How does a small protein grip a surface that mixes greasy side chains with polar ones, mostly on loops? This site on an SGNH hydrolase-type esterase domain-containing protein from Bacillota presents phenylalanines and prolines beside histidines, acids and glycine backbone. Burying nonpolar surface is generally favorable, but polar groups that lose their water need new partners.

All structures and binding effects here are computed, and none is measured.

Target sequence: MRVLFIGNSHTYVNDMPELFAGMAREKGIPCEVTMIAHGGWFLHQHQKEPDVRFNILFGNYDYVVLQEHAHPFGPESVMIEAAREISKWIREAGSIPVAYMTWAEKENEAGQQQMTDAYRRMAVETGAVLASVGEEWWKYKHAHPEVEMYASDGEHASLEGSTLAARILLEAILEKEQEKEG

Starting minibinder: NEITVTVTLEDGTTITVRLIRDNEDPDRLRYRAVLDNETLERFDVQPYKGGFEYDDEVIVTVMMRNRDSGSLTILQFIIFPDGSVEVVVIEID

Computed backbone of the complex, before any changes:
């Protein structure tokens, strides 16, 4: 299974794509990961880059994971328009887009609903597999108050936060794989 | 400390932005963007938190919508450890 991750620091922190690949290998699934990630970038910026388009079209990926600028988040139309354009390349390559839903800042739980709604809409409009990391993030945080999900900045993931993100991404992709088989 | 940056948009509009170090947390290197009154009259500026570190750099993001056209402009100020500043301008119709 070959997976390309496209995003910013919420993708690359703690080497999260390698955490994802390690979890897949522990389940007996060969997995290769690659990323195109730049600090603070929006998907709109990635959409303008020729190397992003080239890697999607010619990299032979099974899945392409899309992650938008999170802090601050919005407007959703900027994310969805860029995701739609990038997903045209993903589908042309025979790959499957994955919507990597992010989490709100530590002191802004109320902001999660806007992210959740936007990523759900993005998934519908692009046909992407929805990885509801941000929803599961708050559920896990409330169920495990002893676990620190955030780095010290209250925005980026701790190692535990990145581990949750990798797990939810893998679960969403494996559900899609089961649908393809059944 | 304070850094003044002049930004030129595609239509030739100039914007003056003051990047002011936020000393609320002395253990963190953060900056806030302060826009001039002329810009605030022309653009609806989305509230922002202030700059945060991405690796060795501080990135300050300002999102603003032109009141007349509805066009979105995103300014990203990248403040490097040596004190230099790069500006990325993203204009979305």
């Amino acid at each position: 299974m070959r997976v390309l991750f496209i995003g910013n620091s919420h993708t690359y922190v703690n080497d999260m794509p390698e955490l994802f690949a390690g979890m897949a290998r522990e389940k007996g699934i060969p997995c290769e990961v690659t990323m195109i990630a730049h600090g603070g970038w929006f998907l709109h910026q990635h959409q303008k880059e020729p190397d992003v388009r080239f890697n999607i079209l010619f990299g032979n990926y099974d899945y392409v994971v899309l992650q938008e600028h999170a802090h601050p988040f919005g407007p959703e139309s900027v994310m969805i328009e860029a995701a739609r354009e990038i997903s045209k390349w993903i589908r042309e390559a025979g790959s499957i887009p994955v919507a990597y839903m992010t989490w709100a800042e530590k002191e802004n739980e109320a902001g999660q609903q806007q992210m959740t709604d936007a990523y759900r809409r993005m998934a519908v409009e692009t046909g992407a597999v929805l990885a509801s990391v941000g929803e599961e993030w708050w559920k896990y945080k409330h169920a495990h108050p002893e676990v620190e999900m955030y780095a010290s900045d209250g925005e980026h993931a701790s190692l535990e936060g990145s581990t949750l993100a990798a797990r939810i991404l893998l679960e969403a992709i494996l559900e899609k794989e089961q649908e393809k088989e059944g | 400390n304070e850094i003044t940056v002049t930004v030129t948009l595609e239509d030739g509009t100039t914007i003056t932005v003051r990047l002011i170090r936020d000393n609320e947390d002395p253990d963190r290197l953060r900056y806030r963007a302060v826009l001039d009154n002329e810009t605030l009259e022309r653009f609806d500026v989305q509230p922002y938190k202030g700059g945060f570190e991405y690796d060795d750099e501080v990135i300050v993001t300002v999102m603003m919508r032109n009141r007349d056209s509805g066009s979105l402009t995103i300014l990203q100020f990248i403040i490097f450890p040596d004190g230099s500043v790069e500006v990325v301008v993203i204009e979305i119709d």

## Trial 1: Position 72

Problem: The binder's Leu72 rests against the target's Pro75. What does Leu72→Tyr do?

Solution: It is expected to enhance affinity and is carried forward. Tyr72 reaches target Val78 as well as Pro75, probably because its ring covers more nonpolar surface.

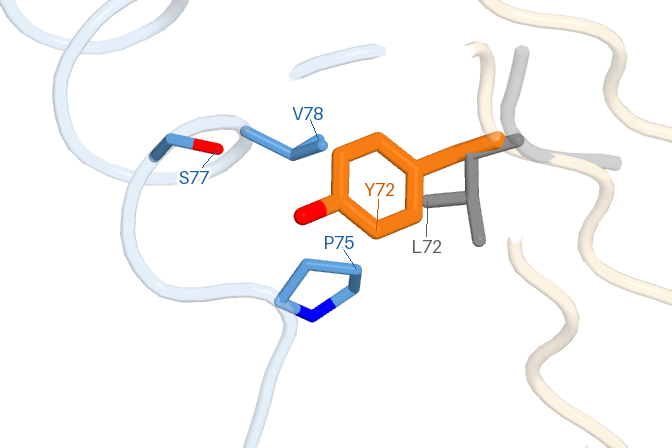
Leu72→Tyr, with the old side chain gray, the new one orange, and target Pro75, Ser77 and Val78 blue. The close-ups each come from a single predicted structure, whose polar contacts are dashed; the text follows the consensus of the predictions, so the two can differ.

## Trial 2: Positions 46 and 74

Problem: Binder Gln46 grazes target Pro72 and Phe73, while binder Ile74 meets target Phe42. How do Gln46→Arg and Ile74→Phe fare together?

Solution: The pair scores far below the best design so far, with no reliable binding pose. Either larger side chain might crowd the interface, but their effects cannot be separated.

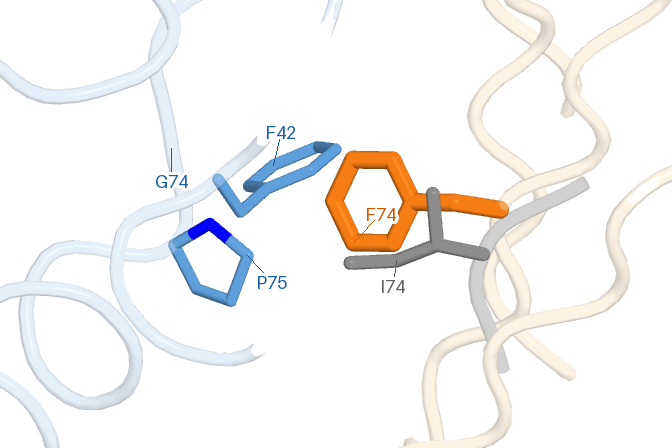
Ile74→Phe beside target Phe42, Gly74 and Pro75.

## Trial 3: Position 92

Problem: Binder Ile92 lies against target His44 and Val78. What follows from Ile92→Thr?

Solution: This substitution is expected to reduce affinity. Threonine keeps Val78 but loses His44, suggesting that a small, polar residue cannot span this patch.

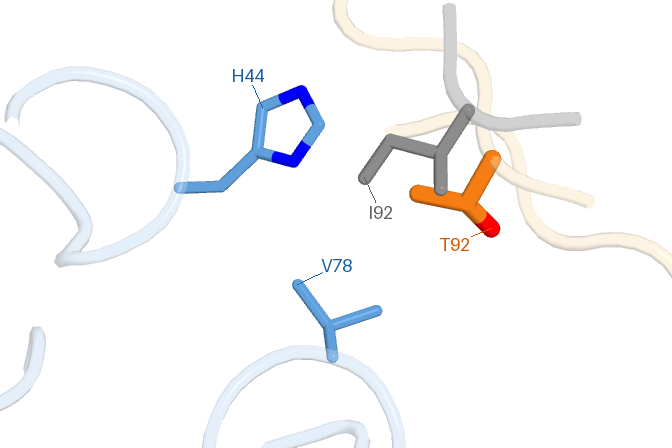
Ile92→Thr with target His44 and Val78.

## Trial 4: Position 28

Problem: From a binder loop, Arg28 forms a salt bridge with target Glu107, hydrogen-bonds to Ser152's backbone and touches Asp153. What if Arg28→Asp reverses its charge?

Solution: Predicted affinity is about the same, and arginine stays. Aspartate makes no lasting contact, so these polar interactions may be worth little in competition with water.

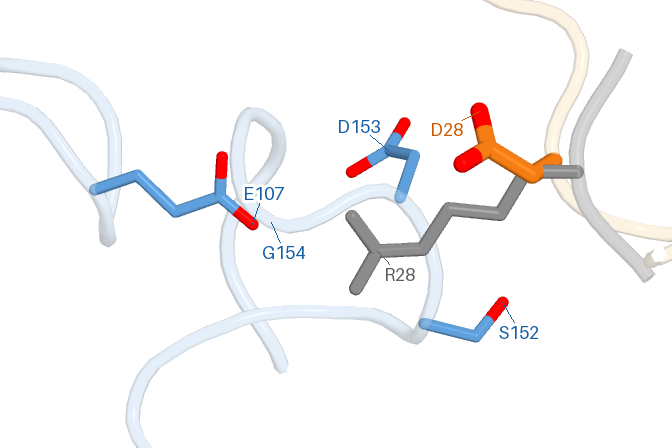
Arg28→Asp near target Glu107, Ser152, Asp153 and Gly154.

## Trial 5: Position 76

Problem: On a binder strand, Gln76 hydrogen-bonds to the backbone of target Gly40. How does Gln76→Lys compare?

Solution: It is expected to reduce affinity sharply, and no convincing complex emerges. Lysine probably puts a poorly compensated charge where a neutral amide fits.

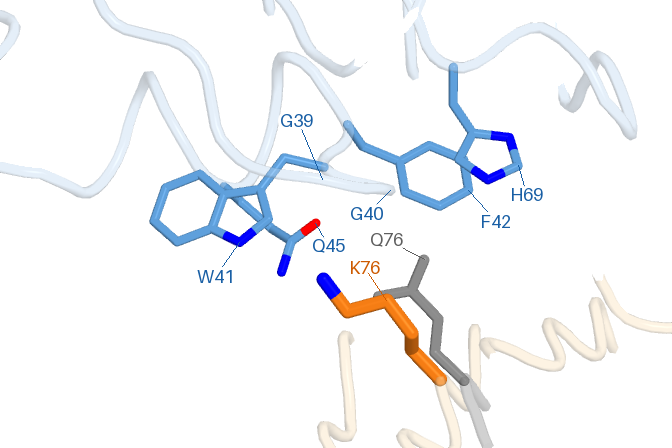
Gln76→Lys among target Gly40, Phe42, Gln45 and His69.

## Trial 6: Positions 28 and 48

Problem: Binder Arg28 contacts target Glu107, Ser152 and Asp153. The binder's loop residue Tyr48 touches target His71 and Pro72 and hydrogen-bonds to Glu105 and Glu155. What do Arg28→Gln and Tyr48→His do?

Solution: They score roughly level with the best design so far and are not kept. Gln28 hydrogen-bonds to Ser152, while His48 finds no steady partner, so the lost contacts appear dispensable.

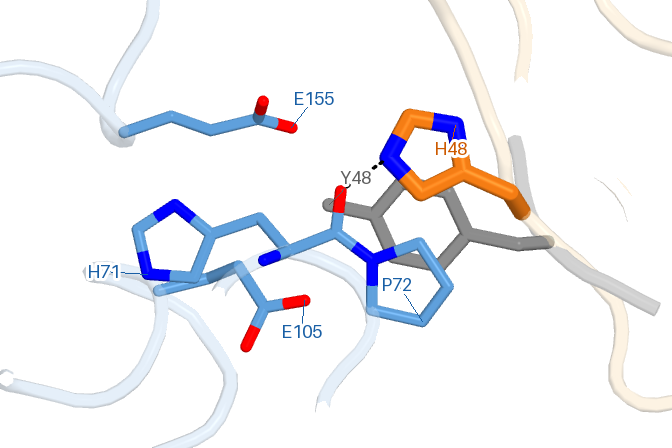
Tyr48→His with target His71, Pro72, Glu105 and Glu155.

## Trial 7: Positions 90 and 92

Problem: On the binder's last strand, Ile90 touches target Gln45, and Ile92 touches target His44 and Val78. What comes of Ile90→Met with Ile92→Phe?

Solution: Together they are expected to enhance affinity, and both are kept. Met90 spans target Phe42, His44 and Gln45, while Phe92 retains its predecessor's partners. Methionine's reach may help, though neither substitution can be credited alone.

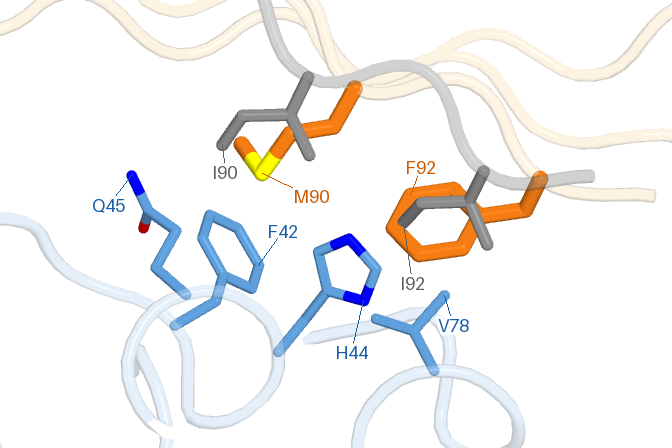
Ile90→Met and Ile92→Phe beside target Phe42, His44, Gln45 and Val78.

## Trial 8: Positions 53 and 61

Problem: Binder Glu53 touches target Gly39 and hydrogen-bonds to Ser9, Gly40 and, through its own backbone, His156. Binder Thr61 meets target Phe42 and hydrogen-bonds to His69. What happens with Glu53→Ile and Thr61→Val?

Solution: Predicted affinity hardly moves, and neither is adopted. Ile53 has no stable contact, while Val61 sits against target Phe42, His69 and Pro72. Nonpolar packing may offset the lost hydrogen bonds.

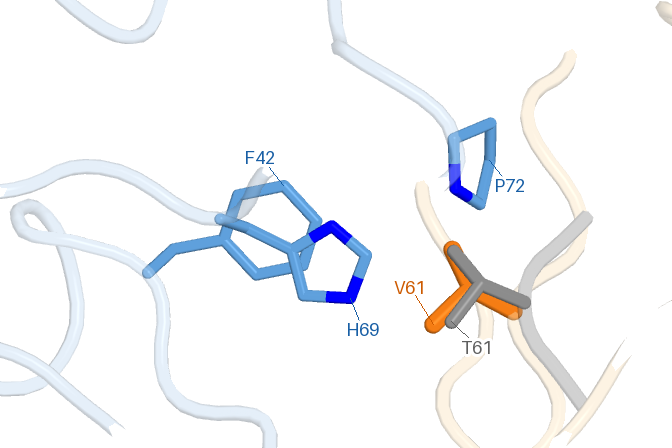
Thr61→Val with target Phe42, His69 and Pro72.

## Trial 9: Positions 53 and 92

Problem: Binder Glu53 contacts target Ser9, Gly39, Gly40 and His156, and binder Phe92 covers target His44 and Val78. Where do Glu53→His and Phe92→Gln lead?

Solution: This design scores far below the best so far and cannot be placed confidently on the target. A polar residue at 92 may weaken packing, as threonine seems to, but His53 could also be responsible.

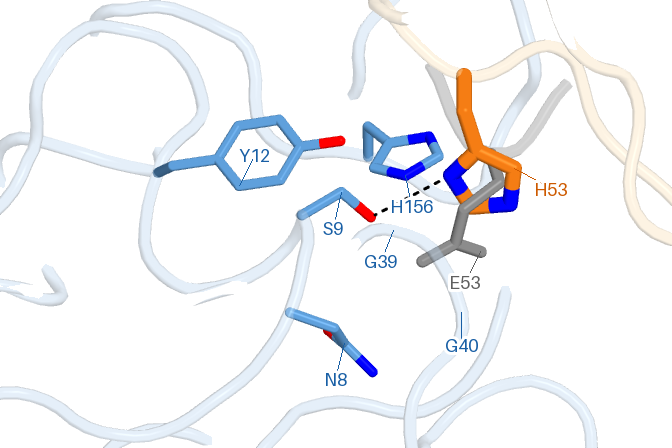
Glu53→His near target Ser9, Tyr12, Gly39, Gly40 and His156.

## Trial 10: Position 53

Problem: Binder Glu53 reaches from its strand to target Ser9, Gly39, Gly40 and His156. What does shortening it with Glu53→Asp do?

Solution: The change is expected to reduce affinity. Asp53 only brushes His156, perhaps leaving its charge near the interface without hydrogen-bond partners.

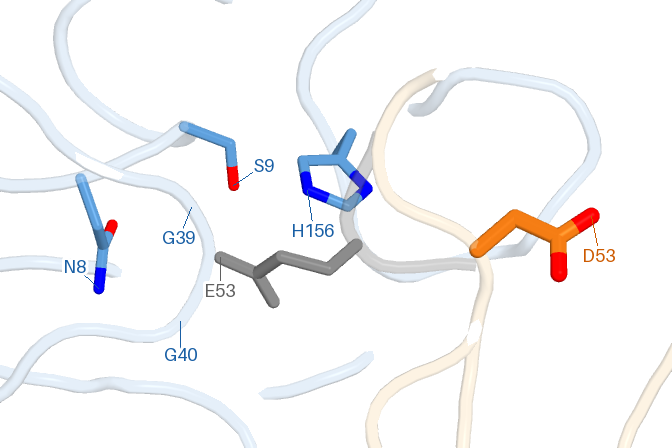
Glu53→Asp near target Ser9, Gly39, Gly40 and His156.

## Trial 11: Position 63

Problem: Binder Met63 leans on target Pro72 and Gly74. How does Met63→Ile fare?

Solution: It scores above the best design so far and is retained. Ile63 adds target Pro75 to those contacts, and binder Gln46 gains a hydrogen bond to target Phe73's backbone. Branched isoleucine suits a strand and may seat this target loop more firmly.

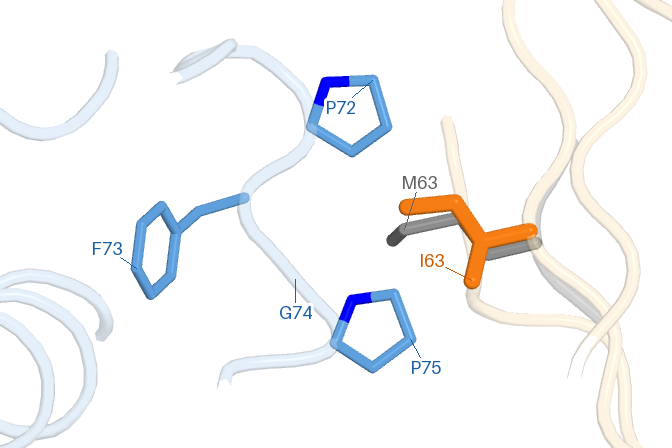
Met63→Ile beside target Pro72, Phe73, Gly74 and Pro75.

## Trial 12: Positions 28 and 34

Problem: Binder Arg28 now hydrogen-bonds to the backbone of target Ser152 and Asp153, while binder Val34 has no regular target partner. What about Arg28→Asp plus Val34→Glu?

Solution: Affinity is expected to stay much the same, and both are set aside. Neither acid engages the target, again suggesting that Arg28 contributes little.

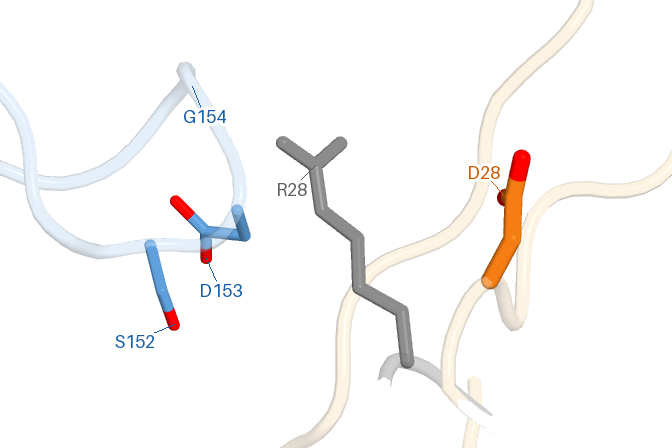
Arg28→Asp with target Ser152, Asp153 and Gly154.

## Trial 13: Position 47

Problem: Pro47, in a binder loop, makes no sustained target contact. What is the effect of Pro47→Thr?

Solution: The substitution is expected to reduce affinity greatly. Thr47 also lacks steady contact, but binder Gln46 loses its bond to target Phe73, and binder Phe52 leaves target Glu155. Proline's rigid ring may hold the loop in shape.

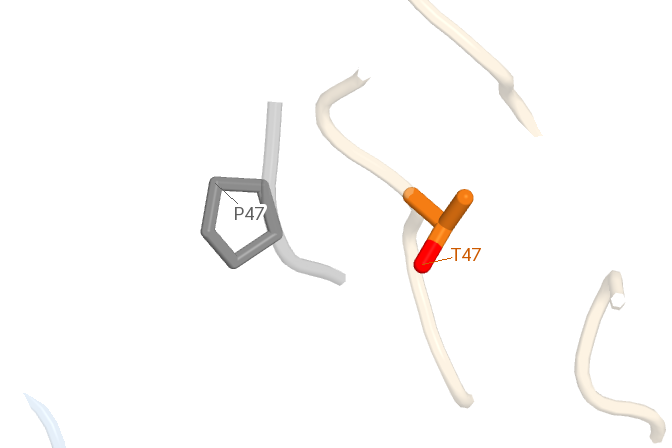
Pro47→Thr, with the old binder laid onto the new pose and no target residue close enough to draw.

## Trial 14: Position 46

Problem: Binder Gln46 hydrogen-bonds to target Phe73's backbone. What does Gln46→Met change?

Solution: The variant scores below the best design so far. Met46 merely skims target Phe73 and Gly74, probably because it lacks the amide that makes the bond.

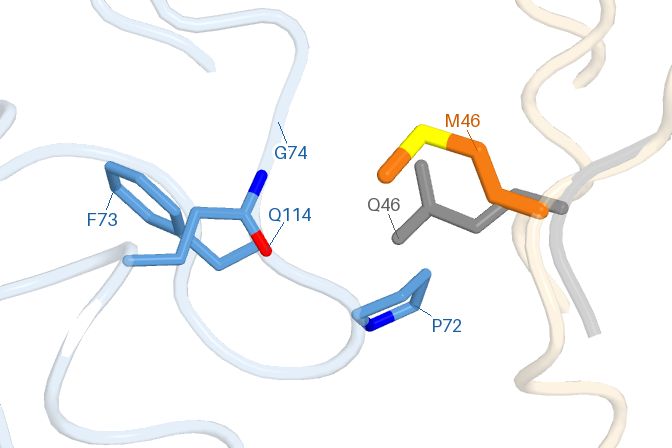
Gln46→Met near target Pro72, Phe73, Gly74 and Gln114.

## Trial 15: Position 72

Problem: Binder Tyr72 now rests on target Pro75 alone. What happens when Tyr72→Leu restores the original residue?

Solution: Reverting is expected to reduce affinity, so tyrosine stays. Leucine still touches Pro75, so its direct contacts do not explain the drop, although binder Ile63 loses target Gly74. The ring may support neighboring packing.

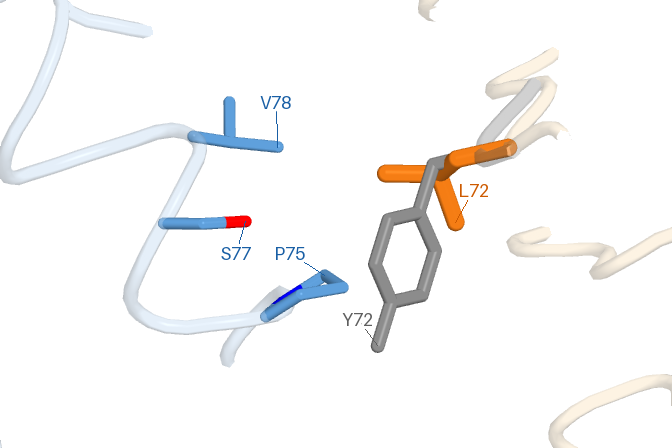
Tyr72→Leu with target Pro75, Ser77 and Val78.

## Trial 16: Position 53

Problem: In the best design so far, binder Glu53 only grazes target His156. What does removing its side chain with Glu53→Gly do?

Solution: Predicted affinity is essentially unchanged, and glutamate remains. Gly53 makes no steady contact, suggesting that glutamate's earlier bonds are optional and that aspartate's penalty comes from an awkwardly placed charge.

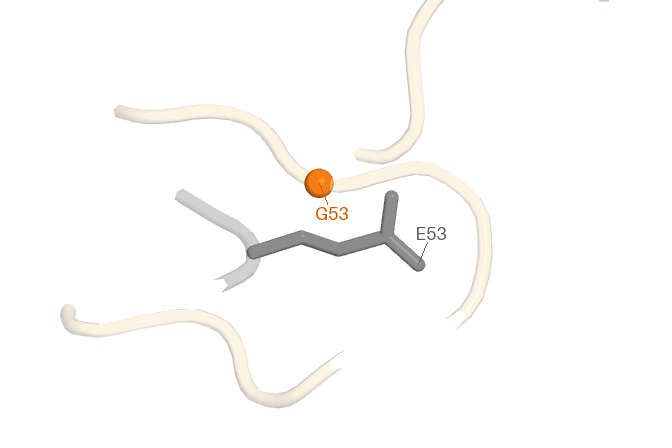
Glu53→Gly, with no target residue near enough to draw.

## What the predictions favor

The best design overall carries Leu72→Tyr, Ile90→Met, Ile92→Phe and Met63→Ile. It scores far above the start and has a confidently predicted interface.

Final sequence: NEITVTVTLEDGTTITVRLIRDNEDPDRLRYRAVLDNETLERFDVQPYKGGFEYDDEVIVTVIMRNRDSGSYTILQFIIFPDGSVEVVVMEFD

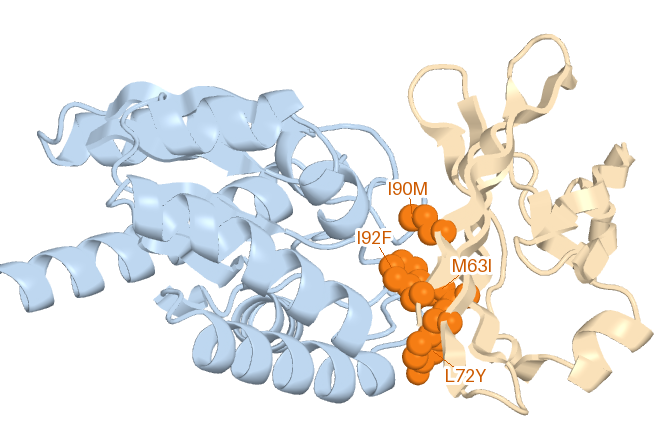
The final complex, with the target pale blue, the binder pale orange and the substituted side chains as orange spheres.

The predictions favor a largely nonpolar strand face. Branched Ile63 and aromatic Tyr72 cover the target's Pro72–Pro75 loop, while the large, hydrophobic pair Met90 and Phe92 covers target Phe42, His44, Gln45 and Val78. Binder Thr61 and Ile74 also meet Phe42, though neither is tested alone.

Neutral amides are favored at binder positions 46 and 76, where they hydrogen-bond to target backbone, as is proline at 47. Binder positions 28 and 48 appear more forgiving, and 53 tolerates glycine. The predictions argue against lysine at 76, threonine at 47 or 92, methionine at 46, aspartate at 53, and the pairings Arg46 with Phe74 and His53 with Gln92.